Designing an antibody Fv against a response regulatory domain-containing protein from Bacteroidales

Target sequence: MEAAPNWSGKIILVVEDDKFTSFIIQNFLQKTQATIYSASNGEQAVELALKHQPDVILMDIKMPGISGIEATQRIREYMPNTIIIAQTAFVSETDKANAINAGCNEFITKPLSSEKVLGTIARYL

Starting Fv, with each chain numbered sequentially: VH: QVQLVQSGAEVKKPGSSVKVSCKASGYNFTNYYINWVRQAPGQGLEWMGRIFPKDGSTDYNGKFKGRVTITADKSTSTAYMELSSLRSEDTAVYYCARAGRWSKLIRYWGQGTLVTVSS VL: DIVMTQTPLSLPVTPGEPASISCRSSKSVLYLEYIDRLYWYLQKPGQSPQLLIYQASKRYSGVPDRFSGSGSGTDFTLKISRVEAEDVGVYYCAQNLETPMTFGGGTKVEIK

A model of the two together, with the target as the first chain:
Amino acid sequence: MEAAPNWSGKIILVVEDDKFTSFIIQNFLQKTQATIYSASNGEQAVELALKHQPDVILMDIKMPGISGIEATQRIREYMPNTIIIAQTAFVSETDKANAINAGCNEFITKPLSSEKVLGTIARYL
Amino acid sequence: QVQLVQSGAEVKKPGSSVKVSCKASGYNFTNYYINWVRQAPGQGLEWMGRIFPKDGSTDYNGKFKGRVTITADKSTSTAYMELSSLRSEDTAVYYCARAGRWSKLIRYWGQGTLVTVSS
Amino acid sequence: DIVMTQTPLSLPVTPGEPASISCRSSKSVLYLEYIDRLYWYLQKPGQSPQLLIYQASKRYSGVPDRFSGSGSGTDFTLKISRVEAEDVGVYYCAQNLETPMTFGGGTKVEIK
Repeated sequence: MEAAPNWSGKIILVVEDDKFTSFIIQNFLQKTQATIYSASNGEQAVELALKHQPDVILMDIKMPGISGIEATQRIREYMPNTIIIAQTAFVSETDKANAINAGCNEFITKPLSSEKVLGTIARYL
Repeated sequence: QVQLVQSGAEVKKPGSSVKVSCKASGYNFTNYYINWVRQAPGQGLEWMGRIFPKDGSTDYNGKFKGRVTITADKSTSTAYMELSSLRSEDTAVYYCARAGRWSKLIRYWGQGTLVTVSS
Repeated sequence: DIVMTQTPLSLPVTPGEPASISCRSSKSVLYLEYIDRLYWYLQKPGQSPQLLIYQASKRYSGVPDRFSGSGSGTDFTLKISRVEAEDVGVYYCAQNLETPMTFGGGTKVEIK
């Protein structure tokens, strides 16, 4: 049995337009003691990132409105060092290149699991 | 690699004009501001103006009103600053610098161009 | 225009000793209630300016942790915990909240 990591004092922003998926991701993070913010679109992601200065952003790349790619580009202009982890259903070479060029540090493939989410974030916290 | 390479040093007479070029590489030229900043010998930094190359919009320091024209050529990824009616006080190193579209943060500077105005 | 007042103008420092530079703006440089558009640049002899600190307190990539920025609104400080020979140059604070962008008068840091 692995104990949840202790991320007290850390801030994580979850960007996911699907409320059910967002709720699941937030439940994965609940025992970590991190402060969790949630955005449901790219515009809100930029706003909350600037306001709360998260240590880690889980960024859904495919969203209606401004994409996770554009949101990442905007956030990077203000926050060059923040860890941005892309969430994606598939990782084509084109999608991967676009995310890297926008400033993402890493990818997590869907479907998400507690192990994938916590394990990936732990490499950066 | 983001790189800004400026044209070479110039010597000018009072009353003439100078046009300094700034060639950008390593990024999408149209998505970032180019700022122009000068520094007279032994003096501080003075912002002259900026251009957003995508739409050509400019902002100028009112101190230079009517004497500075900033332009950009998207096809060559080159910005230009022209300063007219030169005076001896315009002797300076002129820098171009790239700023973020949203943050306005200047992270990358050209190497500088010395313009000497001598009577 | 926002006036940036920087003190001292000259700062001779013994190697290994701390340095502190003050910058005051004539008007708050706070954007959206939480982002200070206040930057610190270093211009080493013969070089273009280089970014050290953005948003008043955030170190730019590759900047050693002996540099720290603090302050908010109108009063800002750059500290170097232990000055090294490579830190020699002129330090400028700058605001880019409003055009024209404006710079402090500079602080020349020298080893002595």

All structures and binding effects here are computed predictions, and none has been measured.

1. Light-chain Y54->W is predicted to strengthen binding to the target. Although this is a framework position, its tyrosine already rests against target P80. Tryptophan keeps that contact and also reaches target Y78, so the larger ring probably helps by covering more nonpolar surface. Heavy-chain S103 gives up a hydrogen bond to the backbone of target E77, but the trade is favorable. This design becomes the incumbent, the best so far and the base for further mutation.

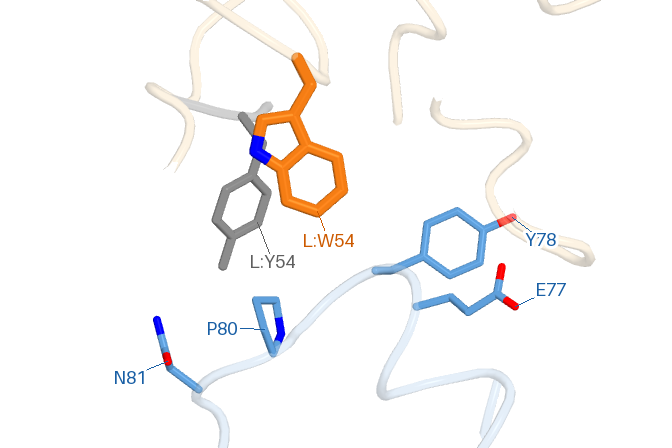
Light-chain Y54->W beside target Y78 and P80, with the old side chain gray, the new one orange and target residues blue. Only one of the repeated predictions is pictured each time, with dashes for its possible hydrogen bonds; the text counts only contacts that most of the models share.

2. The design with heavy-chain G100->K and light-chain Y34->S is expected to bind more tightly than the incumbent. In CDR-H3, glycine only grazes target E77, whereas lysine lies against it and brings a complementary charge. In CDR-L1, serine keeps the tyrosine's contact with target L50 but not with K51. Light-chain Y31 now meets L50 too, while heavy-chain S103 loses a hydrogen bond to E77. Both mutations are carried forward, and their separate contributions are unknown.

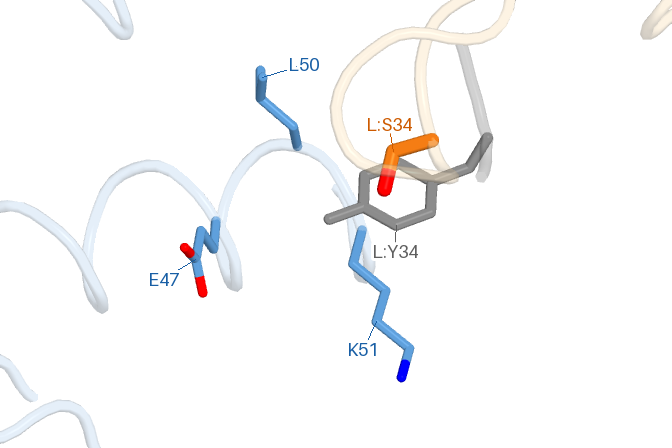
Light-chain Y34->S near target E47, L50 and K51.

3. The predicted outcome of light-chain S34->Q with I35->R is a loss of binding. Glutamine leaves target L50 and only brushes Q53. Arginine stays against L50 and hydrogen-bonds to its backbone, but lacks the isoleucine's contact with target Y78. Light-chain Y31 also parts from L50, and light-chain Q55 loses its hydrogen bond to the Y78 backbone. Two long polar side chains may fit this largely nonpolar patch poorly, and the incumbent stays.

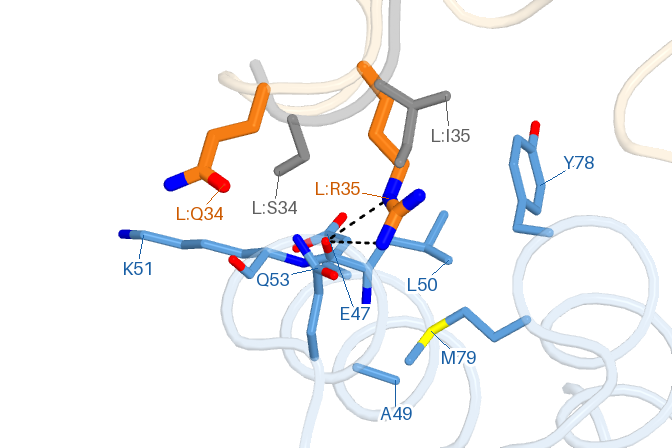
Light-chain S34->Q and I35->R near target L50, K51, Q53 and Y78.

4. For this binder, light-chain L32->I is modelled as roughly binding-neutral. The branched isoleucine sits against target E47 and L50, which leucine only skims, and light-chain S34 gains a hydrogen bond to the L50 backbone. In exchange, light-chain Y31 and S34 lose their packing against L50, and heavy-chain W102 loses target E70. The gains and losses appear to cancel, and the mutation is not kept.

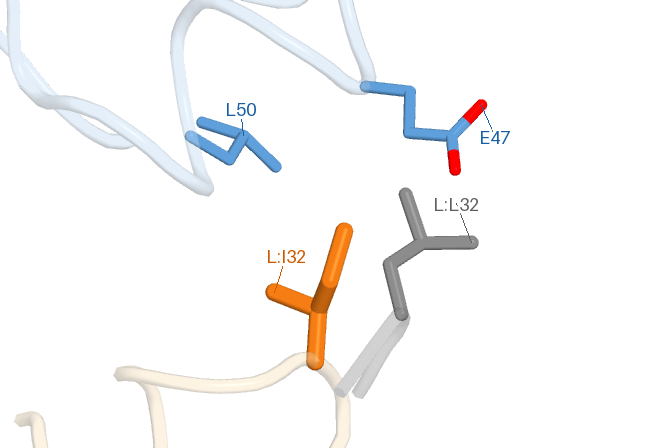
Light-chain L32->I beside target E47 and L50.

5. The computed effect of heavy-chain W102->F with S103->T on binding is strongly negative. In the incumbent, W102 lies across target E70, R74 and E77, and its backbone hydrogen-bonds to E77 and Y78. S103 touches both E77 and Y78 and adds another backbone hydrogen bond to E77. The variant cannot be placed reliably on the target, so its contacts are unknown. A smaller ring or an added methyl group could disturb this closely fitted stretch of CDR-H3, and both mutations are dropped.

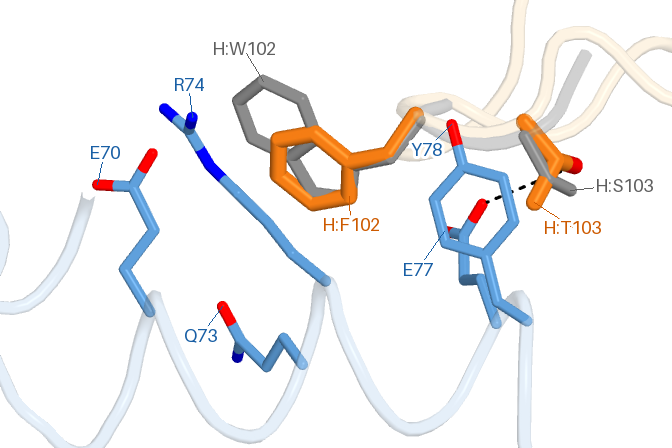
Heavy-chain W102->F and S103->T with target E70, R74, E77 and Y78.

6. Heavy-chain R101->Y with light-chain I35->L is predicted to weaken binding greatly. Beforehand, the CDR-H3 arginine makes only glancing contact with target E77, and the CDR-L1 isoleucine rests on target L50 and Y78. No dependable bound structure emerges afterward. Removing a positive charge near E77 may matter, but the old contacts do not explain so large a loss or show which mutation causes it. The incumbent is unchanged.

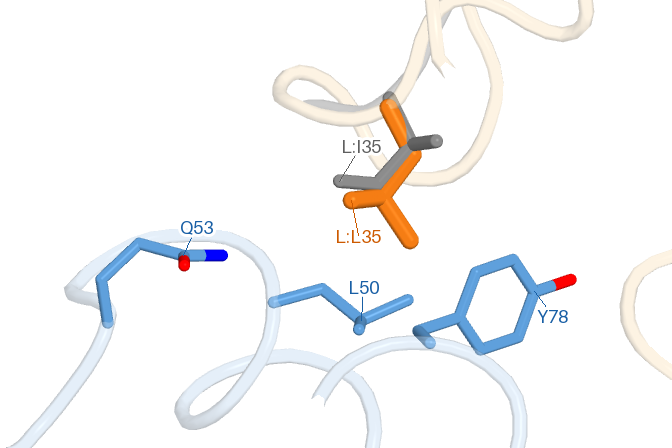
Light-chain I35->L overlaid on the earlier design's pose, near target L50, Q53 and Y78.

7. The design with heavy-chain S103->Y and light-chain R37->V is expected to bind far less tightly than the incumbent. The small serine is tucked against target E77 and Y78, while the CDR-L1 arginine hydrogen-bonds to Y78. How the variant would sit on the target is uncertain. Tyrosine may be too bulky where the loop backbone approaches E77, although valine could also contribute. Neither mutation is kept.

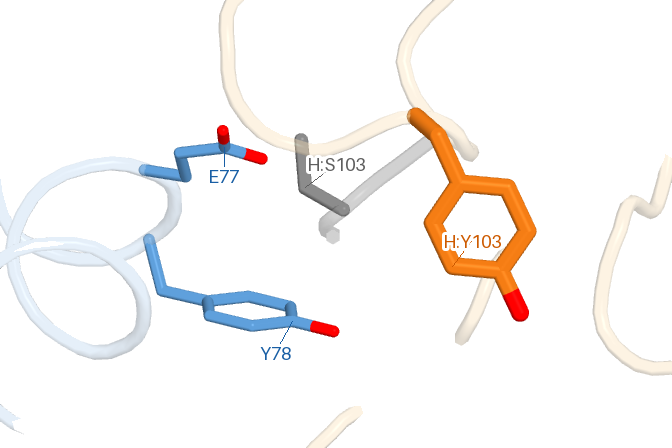
Heavy-chain S103->Y overlaid on the earlier design's pose, beside target E77 and Y78.

8. The predicted outcome of light-chain E33->K is no real change in binding. Neither side chain makes lasting contact with the target from this CDR-L1 position, which probably explains why reversing the charge matters little here. Elsewhere, heavy-chain W102 gains contact with target Q73, and heavy-chain S103 trades packing against target E77 for a hydrogen bond. W102 and light-chain Q55 each lose a hydrogen bond to target Y78. The incumbent retains its glutamate.

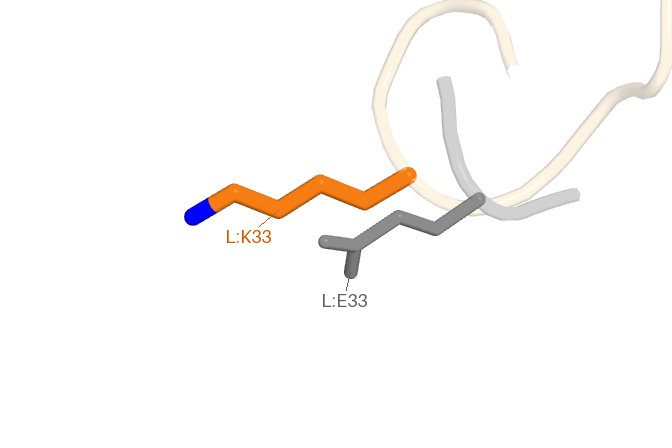
Light-chain E33->K, with no target residue close enough to draw.

9. For this binder, heavy-chain R107->E with light-chain R37->L is modelled as helping binding greatly. Heavy-chain position 107, in CDR-H3, has no stable target contact before or after. Leucine gives up the arginine's hydrogen bond to target Y78 and only grazes that residue. The new contacts appear elsewhere in CDR-L1: light-chain L32 settles against target L50 and K51, and light-chain E33 forms a salt bridge with K51, while light-chain S34 loses its packing against L50. Removing two arginines may let the loop reseat or make the binder more welcoming to the target's lysine. Neither mutation can take sole credit, and both enter the new incumbent.

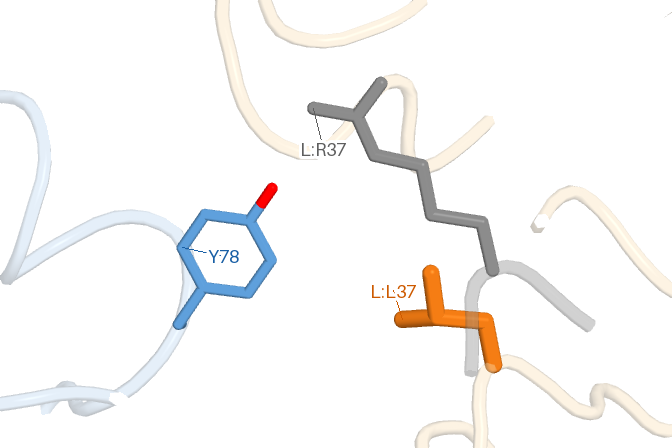
Light-chain R37->L beside target Y78.

10. The computed effect of light-chain L32->I with E33->K on binding is negative. Isoleucine holds target L50 and K51 but loses E47. Lysine still touches K51, but puts a like charge where the salt bridge was. Light-chain S34 also loses its packing against K51 and its hydrogen bond to that residue's backbone. Each mutation alone is about neutral in the earlier incumbent, which suggests that these positions become less tolerant once the loop engages K51. The pair is discarded.

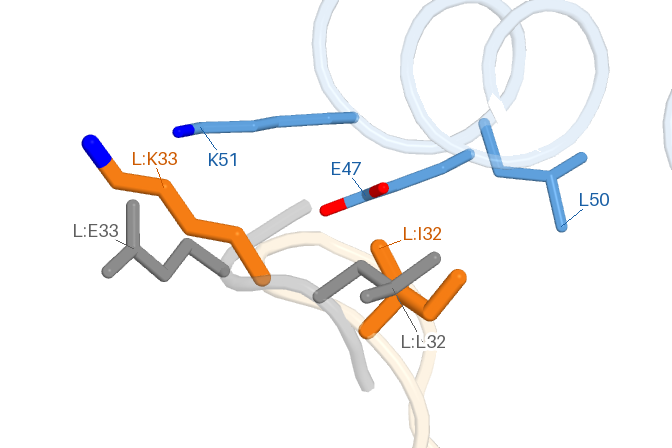
Light-chain L32->I and E33->K near target E47, L50 and K51.

11. Heavy-chain S103->I with light-chain Y31->F and W54->Y is predicted to weaken binding sharply. All three original residues touch target Y78, with S103 also meeting target E77 and W54 covering P80. The variant yields no trustworthy placement to compare. Restoring tyrosine undoes the gain from design 1, and a larger residue at heavy-chain 103 again accompanies a steep loss. Crowding there is plausible but unproven, since S103 has not been changed alone. The incumbent stands.

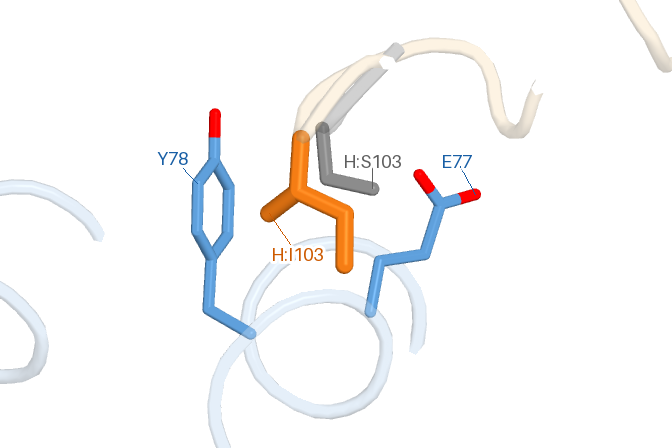
Heavy-chain S103->I overlaid on the earlier design's pose, beside target E77 and Y78.

12. The heavy-chain L105->I design is expected to bind about as tightly as the incumbent. This CDR-H3 leucine has no persistent contact with the target, and isoleucine only just reaches target E77. A conservative swap at the edge of the interface seems to offer little either way, and it is not carried forward.

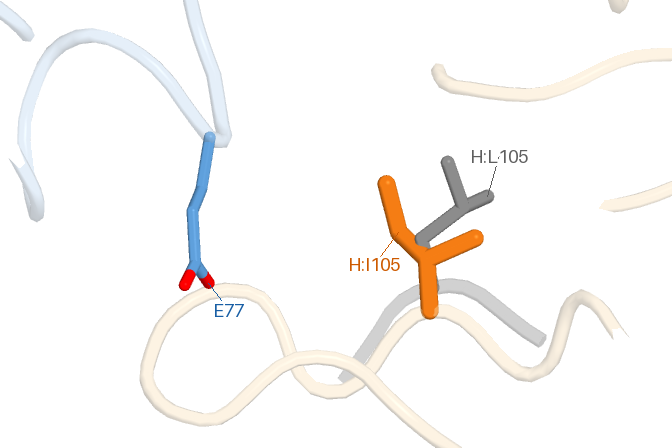
Heavy-chain L105->I near target E77.

13. The predicted outcome of heavy-chain K100->R with light-chain I35->L and M101->D is a gain in binding. Arginine keeps the lysine's packing against target E77 and adds a hydrogen bond to its backbone. Leucine rests on target L50 and Y78 just as isoleucine does, and light-chain position 101, in CDR-L3, makes no steady contact in either form. The added hydrogen bond is a plausible source of the gain, though it is not tested alone. Leucine's acceptance here also points toward heavy-chain R101->Y as the trouble in design 6, albeit in a different background. All three mutations are kept.

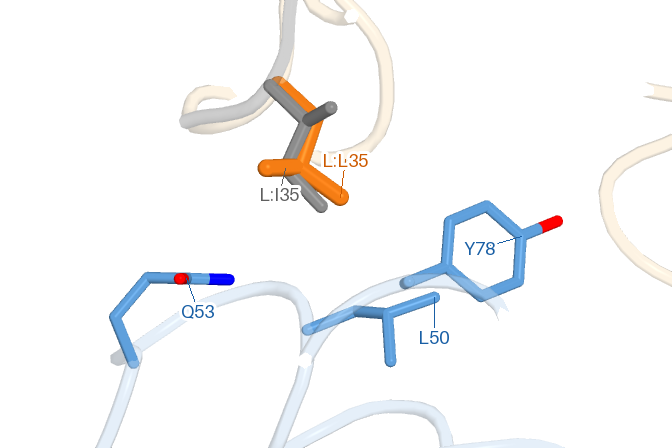
Light-chain I35->L near target L50, Q53 and Y78.

14. For this binder, heavy-chain R100->Q and R101->E with light-chain Y31->W are modelled as hindering binding severely. In the incumbent, R100 hydrogen-bonds to the backbone of target E77, R101 bonds to E77 through its own backbone, and Y31 lightly brushes target L50 and Y78. The variant's bound arrangement is unresolved. Removing two positive charges and adding a negative one near E77 probably disfavors binding, though the bulkier tryptophan may also interfere. None of these mutations is adopted.

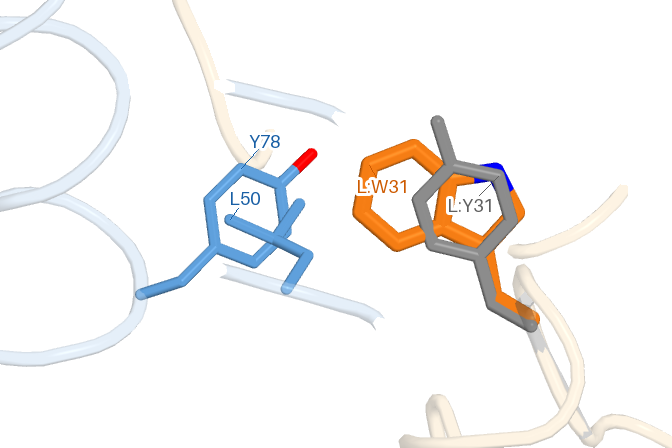
Light-chain Y31->W overlaid on the earlier design's pose, near target L50 and Y78.

The best overall is design 13, which is predicted to bind far more strongly than the starting Fv. It carries heavy-chain G100->R and R107->E, with light-chain Y34->S, I35->L, R37->L, Y54->W and M101->D.

Final sequence: VH: QVQLVQSGAEVKKPGSSVKVSCKASGYNFTNYYINWVRQAPGQGLEWMGRIFPKDGSTDYNGKFKGRVTITADKSTSTAYMELSSLRSEDTAVYYCARARRWSKLIEYWGQGTLVTVSS VL: DIVMTQTPLSLPVTPGEPASISCRSSKSVLYLESLDLLYWYLQKPGQSPQLLIWQASKRYSGVPDRFSGSGSGTDFTLKISRVEAEDVGVYYCAQNLETPDTFGGGTKVEIK

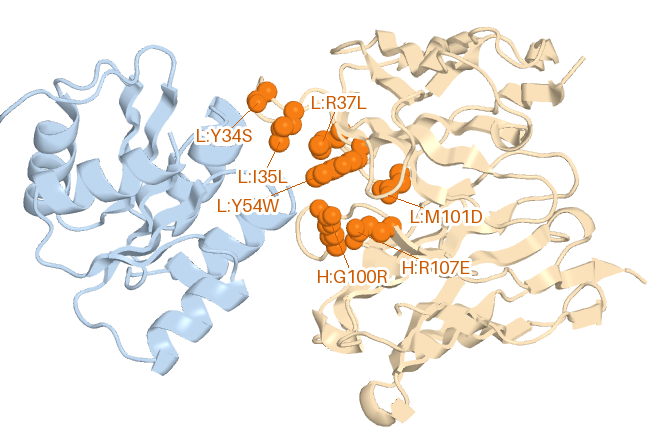
The whole final complex, with the target pale blue, the binder pale orange and side chains that differ from the start as orange spheres.

The predictions favor a binder whose CDR-H3 fits closely around target E77 and Y78. That means arginines at heavy-chain 100 and 101, tryptophan at 102 against target R74 and E77, and a small serine at 103, with the loop backbone supplying much of the hydrogen bonding. Target Y78 and P80 suit a broad aromatic ring at light-chain 54, while polar light-chain Q55 and K58 bond to the Y78 backbone. Around target L50 and K51, the favored light-chain residues are leucines at 32 and 35, serine at 34 and a salt-bridging glutamate at 33. Light-chain L37 and heavy-chain E107 are favored as a pair despite little direct contact.

The predictions argue against enlarging heavy-chain S103, shrinking heavy-chain W102, stripping positive charge from heavy-chain 100 and 101, putting long polar residues at light-chain 34 and 35, or reversing the charge that faces target K51. Each of these cautions comes from mutations made in combination, so it is less certain for any single position.